# Side-chain substitutions in a minibinder against toxin RelG

The target is the bacterial toxin RelG.

Target sequence: MAEYRIRILGAASQELERLDKPIGHRIVQRINWLAANLDAIRLEALTGDLAGLYKLRVGDYRVIYEVLWDEKIIVIHAIGHRREIYRRR

Starting binder sequence: QIKLEGLSPKEAKKEIARYARRQELRAELKPYAEKMGASRGAEKAVEDNAKNYSEKERKELRKEFAAERDVVYAKAAPRNKEVDRDFD

This is the structural model for those sequences.
Amino acid sequence: MAEYRIRILGAASQELERLDKPIGHRIVQRINWLAANLDAIRLEALTGDLAGLYKLRVGDYRVIYEVLWDEKIIVIHAIGHRREIYRRR
Amino acid sequence: QIKLEGLSPKEAKKEIARYARRQELRAELKPYAEKMGASRGAEKAVEDNAKNYSEKERKELRKEFAAERDVVYAKAAPRNKEVDRDFD
């Protein structure tokens, strides 16, 4: 069974590095679980300006991602606290 | 994948058990993932060959594939909820 590969975009990578290590580690573990089990998980689609993207919940944090189904790649667009993740700019 | 550095023997045993349980859950979810992948692939094949189907047929097939996937999601849900709790 094909697993999905992870590509983390620059802004998300920077935010991940800013987080306290225990929190960052937990987010990475959850992203890895998503990649290994993507096809068995009901994805939470976003709407509006973020249509075409999905969200992943990790405690008070959110991970915004895209799935390239043909390439089997999950692209991590943003990581942030639930109250901040939808901020423009 | 499993990090035991700095843990007491008791803490390490708990982390090993959590890791083992996650591997069990992944194995249990794998058949559902296979069914989901097959369902999505069949739907994509219909859409890639849209000329061979009427609009009504494609609409009906999309609905059938979605219903098929909803059944699989429901069967997988308890395991996914357990995973979610483990990450909270």

All structures here are computed, and every effect on binding is judged from those models rather than measured.

## Step 1: D88->I

D88->I is predicted to weaken binding greatly. The binder's terminal D88 only grazes target R26 and G59, yet with isoleucine the binder cannot be placed reliably. Losing a negative charge near an arginine may matter, but such light contacts hardly explain the result. The starting design remains the current lead.

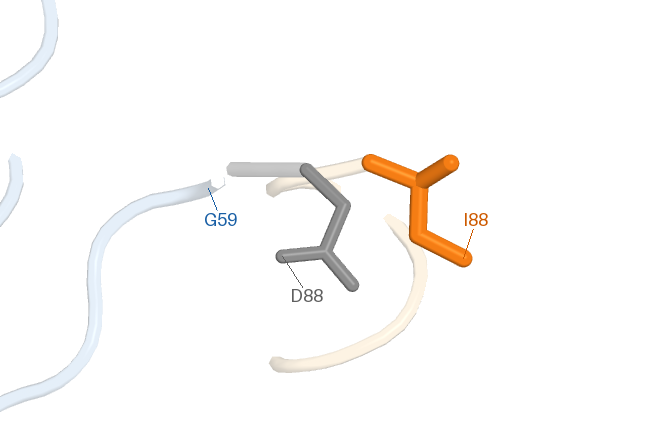
D88->I overlaid on the earlier pose near target G59, with the old side chain gray, the new one orange and the target residue blue. Here and below, any dashes link polar atoms that lie close in one sampled model; some don't hold up in repeat predictions, and the text doesn't count them.

## Step 2: R40->K and F87->Q

With R40->K and F87->Q, the modelled interaction gets much weaker. In the current lead, R40 forms a salt bridge with target D39 and rests against W69, while binder F87 lies against target Q29, R30 and W33. The variant has no convincing bound arrangement. Lysine keeps the charge but lacks arginine's flat guanidinium group, and glutamine lacks the aromatic ring, so either could be responsible.

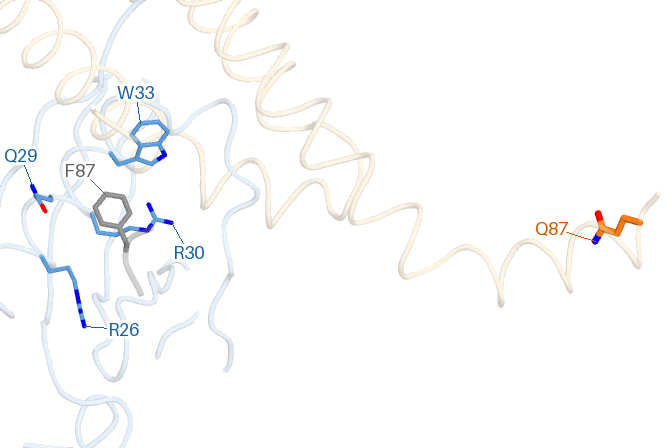
F87->Q overlaid on the earlier pose, with target R26, Q29, R30 and W33.

## Step 3: L25->K and V83->L

Predicted affinity decreases sharply with L25->K and V83->L. Binder L25 and V83 meet target W33 from different helices, and the variant's position on RelG is uncertain. A charge beside the tryptophan or crowding by the larger leucine could each disturb this nonpolar contact.

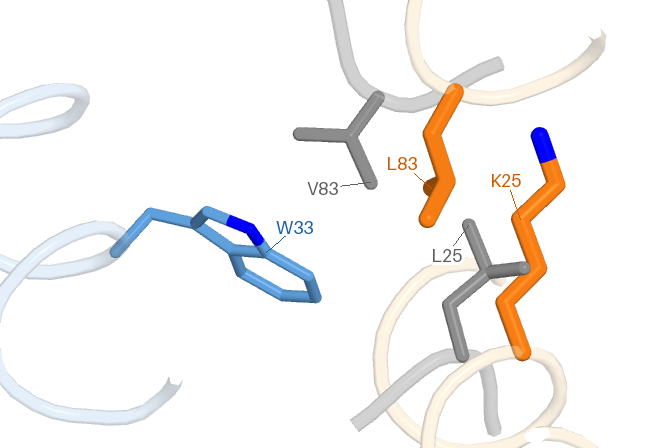
L25->K and V83->L overlaid on the earlier pose, with target W33.

## Step 4: Q1->E, R26->T and Y73->E

Together, Q1->E, R26->T and Y73->E are predicted to weaken binding severely. Binder Q1 has no steady partner, but binder R26 leans on target W33, and binder Y73 on target I41 and R42. No reliable complex emerges afterward. Shortening two contacting side chains is a plausible cause, though this step cannot separate the three substitutions.

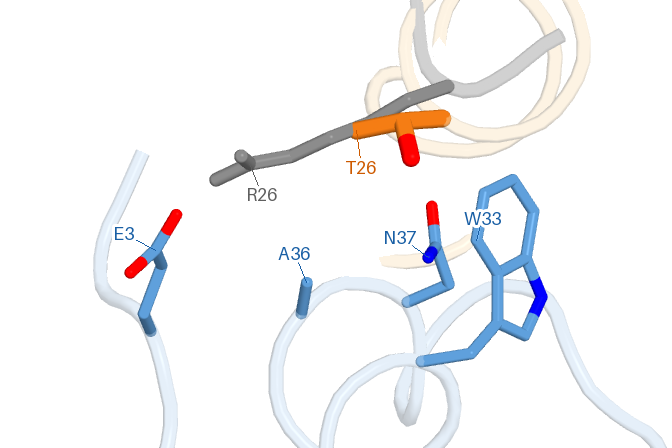
Binder R26->T overlaid on the earlier pose, with target E3, W33, A36 and N37.

## Step 5: M36->N

M36->N makes the modelled interaction far weaker. M36, in the binder's first helix, lies against target D39, whereas the asparagine variant has no dependable placement. That contact alone does not explain so large an effect, and the starting design is still the current lead.

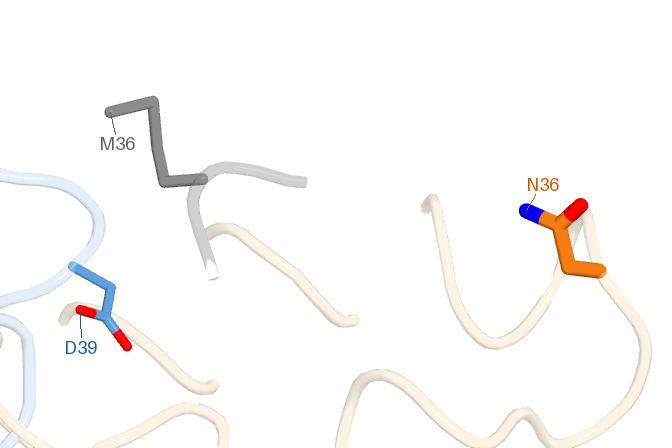
M36->N overlaid on the earlier pose, with target D39.

## Step 6: K3->F and R26->L

With K3->F and R26->L, predicted affinity increases greatly. In the binder's opening loop, F3 meets target H25 as the lysine did. Binder position 26 changes partners, from target W33 to A36 and N37. Binder E15 and N80 gain hydrogen bonds to target Q29 and N37, respectively, while binder L29 and A33 lose contact with target A40.

Both substitutions replace a positive charge with a nonpolar group, which may suit a target helix already rich in basic residues. Neither can be credited alone, and both pass into the new current lead.

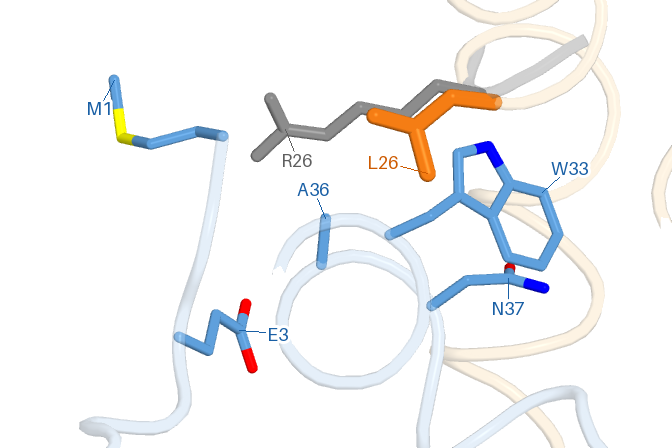
Binder R26->L, with target M1, E3, W33, A36 and N37.

## Step 7: Y73->E and N80->V

The pair Y73->E and N80->V is predicted to weaken binding greatly. In the binder's second helix, Y73 covers target A40, I41 and R42, and N80 hydrogen-bonds to target N37 and the backbone of A40. Valine's side chain cannot make those bonds, and glutamate has no ring. Either loss may be why the variant lacks a credible binding mode.

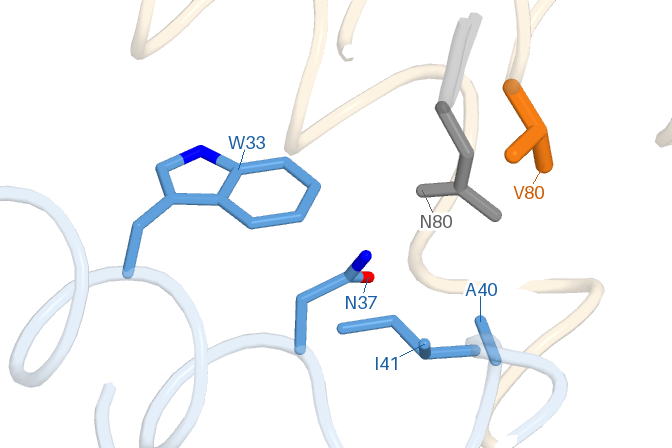
N80->V overlaid on the earlier pose, with target W33, N37, A40 and I41.

## Step 8: F3->L and F87->E

The modelled interaction gets much weaker with F3->L and F87->E. The binder gives up aromatic rings against target H25 and against target Q29, R30 and W33, and its placement becomes uncertain. As in step 2, a polar residue may be a poor replacement for F87, although another substitution again accompanies it.

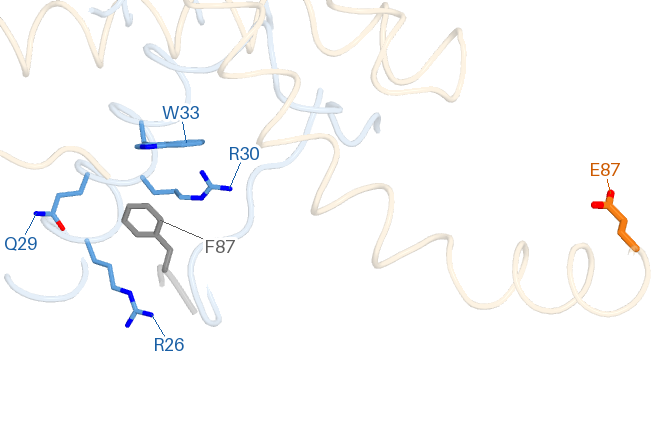
F87->E overlaid on the earlier pose, with target R26, Q29, R30 and W33.

## Step 9: Y73->E

On its own, Y73->E sharply decreases predicted affinity. The glutamate still touches target R42 and forms a salt bridge with it, but the tyrosine's contacts with target A40 and I41 disappear. Binder D70 loses its own bridge to R42, and binder E15 its hydrogen bond to target Q29.

The new charge pair thus seems merely to replace an existing one, at the cost of the ring's broad contact. This substitution could be enough to account for steps 4 and 7.

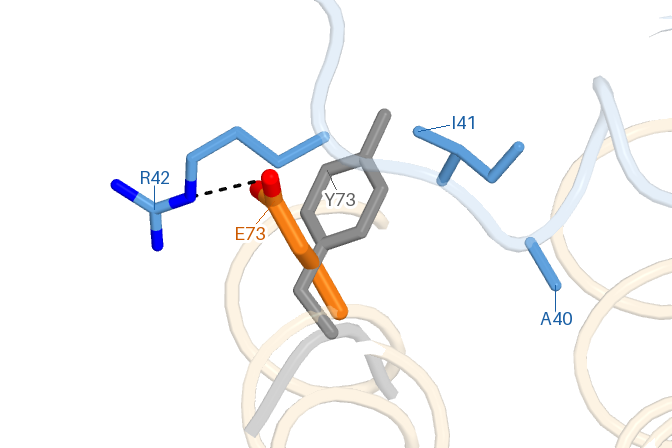
Y73->E, with target A40, I41 and R42.

## Step 10: Q1->T, R22->N and L26->H

Combining Q1->T, R22->N and L26->H makes the modelled interaction far weaker. Binder position 1 shifts its faint contact from target Q29 to N32, and binder N22 stays against target W33. Binder H26 keeps the leucine's partners and adds a hydrogen bond to target N37, while binder N80 loses its bond to that residue.

Histidine may be competing with N80, though its effect is not isolated. New contacts from binder E5 to target H25, and from binder L7 to target K21 and P22, do not compensate.

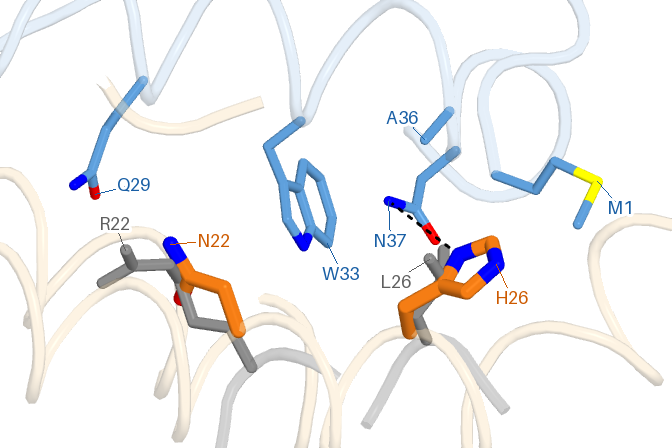
L26->H and R22->N, with target M1, Q29, W33, A36 and N37.

## Step 11: V83->W

V83->W is predicted to weaken binding severely. Binder V83 sits against target W33, and the tryptophan variant yields no trustworthy complex. The space probably suits only a small side chain, a reading that also fits the leucine in step 3.

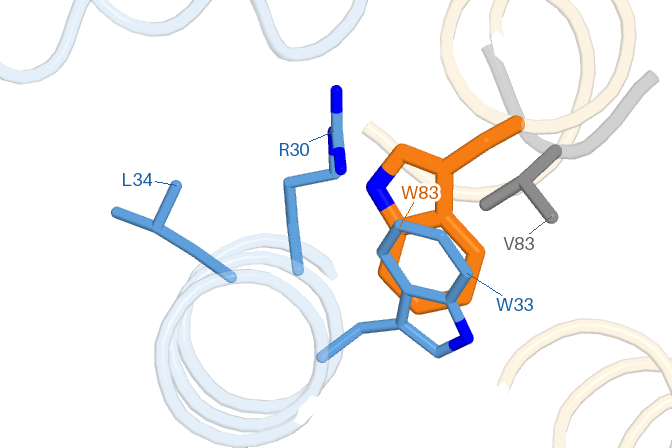
V83->W overlaid on the earlier pose, with target R30, W33 and L34.

## Step 12: A33->L and Y73->E

Predicted affinity decreases steeply with A33->L and Y73->E. Binder A33 touches target D39 in the current lead, next to the stretch covered by binder Y73, but the variant cannot be positioned with confidence. Since Y73->E is so costly alone, this says little about the leucine.

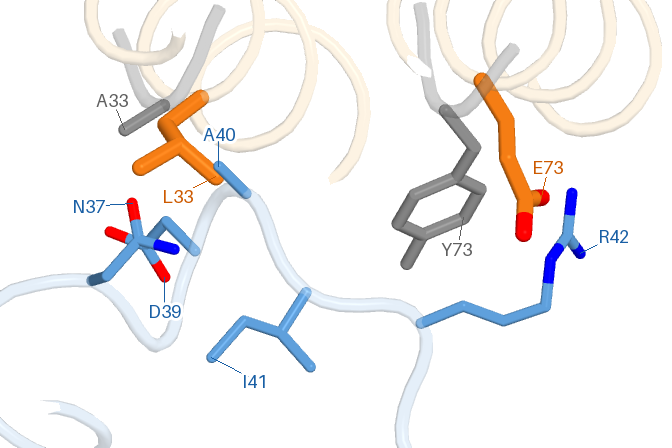
A33->L and Y73->E overlaid on the earlier pose, with target N37, D39, A40, I41 and R42.

## Step 13: R22->P and Y73->P

With R22->P and Y73->P, the modelled interaction gets much weaker. The binder loses side chains that meet target W33 and target A40 to R42, and no clear bound arrangement remains. Proline lacks the backbone hydrogen needed for helical bonding, so both binder helices may also be distorted. The step 6 design remains the current lead.

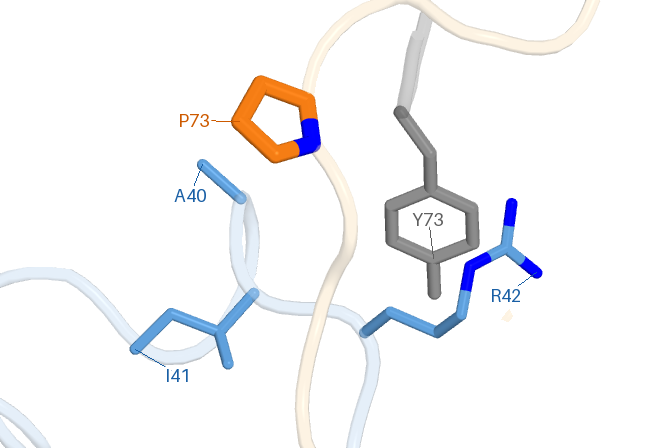
Y73->P overlaid on the earlier pose, with target A40, I41 and R42.

## Step 14: Q1->S, R22->I and D86->L

Together, Q1->S, R22->I and D86->L are predicted to strengthen binding. Binder S1 makes a backbone hydrogen bond to target Q29, which Q1 only brushed. Binder I22 touches target W33 less than the arginine did, and binder position 86 still just skims target R26.

Elsewhere, binder F3 extends its contact to target K21 and P22, binder E15 trades its bond to target Q29 for a salt bridge with target R26, and binder L29 leaves target W33. The gain may reflect better seating of the binder's N-terminal region. All three substitutions join the current lead, with their individual shares unknown.

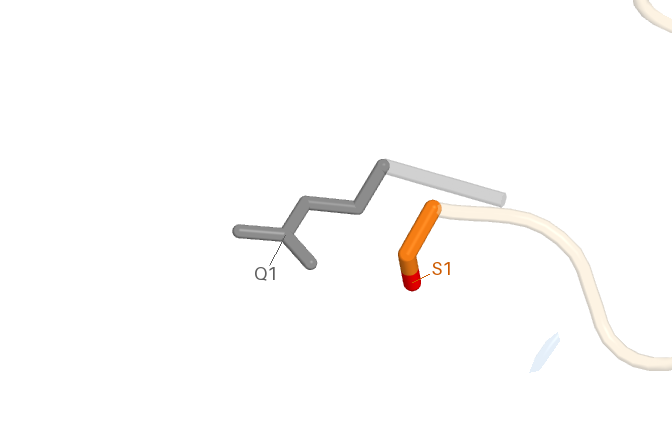
Q1->S, with no target residue close enough to be drawn.

## Step 15: M36->G

M36->G increases predicted affinity. Glycine retains only a trace of the methionine's contact with target D39, and binder A33 loses that partner too. In exchange, binder K44 reaches target D70 and binder N80 meets target W33.

Removing the side chain may let the helices settle differently. It also suggests that the trouble in step 5 comes from introducing asparagine rather than losing methionine. G36 is carried into the current lead.

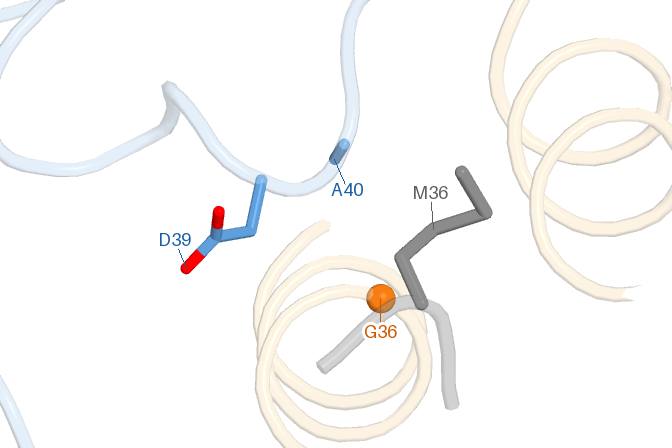
M36->G, with target D39 and A40.

## Step 16: L26->H and L29->Q

The modelled interaction gets weaker with L26->H and L29->Q. Binder H26 exchanges the leucine's fit against target A36 and N37 for contact with W33 and a hydrogen bond to N37. Binder Q29 keeps target N37 and adds W33, and binder A76 gains target A40.

As in step 10, binder N80 loses its bond to target N37, which again suggests competition from histidine, although the glutamine may contribute. Neither substitution is kept.

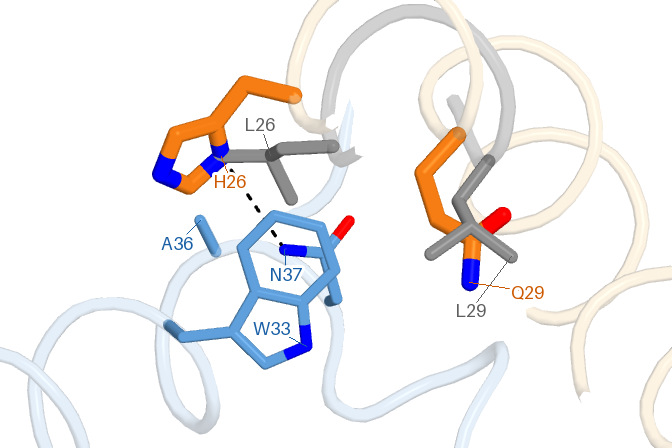
L26->H and L29->Q, with target W33, A36 and N37.

## Step 17: I22->V

I22->V leaves predicted affinity essentially unchanged. Either binder side chain makes only glancing contact with target W33, so the extra carbon probably does little. The current lead retains I22.

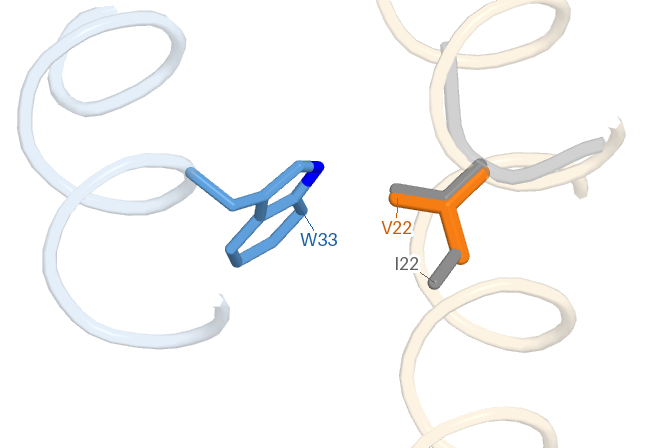
I22->V, with target W33.

## The best design and what RelG favors

The best design overall is that of step 15, predicted to bind much more strongly than the start and modelled with a confident interface. It carries Q1->S, K3->F, R22->I, R26->L, M36->G and D86->L.

Final binder sequence: SIFLEGLSPKEAKKEIARYARIQELLAELKPYAEKGGASRGAEKAVEDNAKNYSEKERKELRKEFAAERDVVYAKAAPRNKEVDRLFD

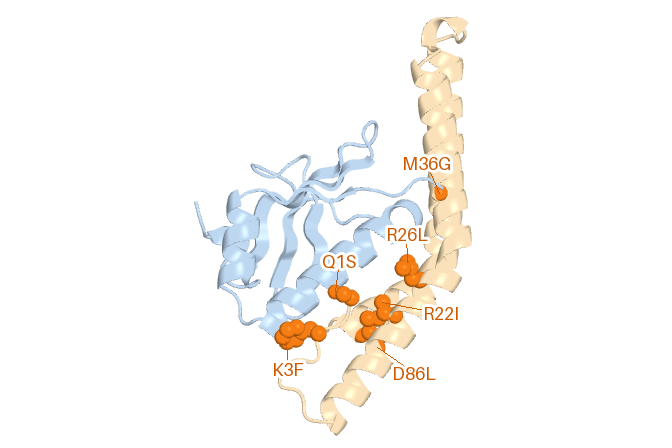
The whole final complex, with the target pale blue, the binder pale orange and side chains that differ from the start as orange spheres.

The predictions favor a binder that lays nonpolar side chains along RelG's W33 helix and the stretch that follows it. Single substitutions support aromatic Y73 over target A40 to R42, compact V83 beside target W33, and glycine at binder position 36. Combined substitutions suggest, less firmly, aromatic F3 against target K21, P22 and H25, aromatic F87 against target R26, Q29 and R30, and aliphatic L26 against target A36 and N37.

The favored model surrounds these with matched polar groups. Binder N80 hydrogen-bonds to target N37 and the A40 backbone. Binder E15, D70 and D84 pair with target R26, R42 and R30, respectively, while binder R40 and K44 pair with target D39 and D70.

In the binder, the predictions argue against glutamate at 73, tryptophan at 83, asparagine at 36 and isoleucine at 88. More tentatively, they disfavor polar residues at 87, histidine at 26 and prolines within the helices. A new salt bridge or hydrogen bond appears to offer little when it takes its partner from an existing one.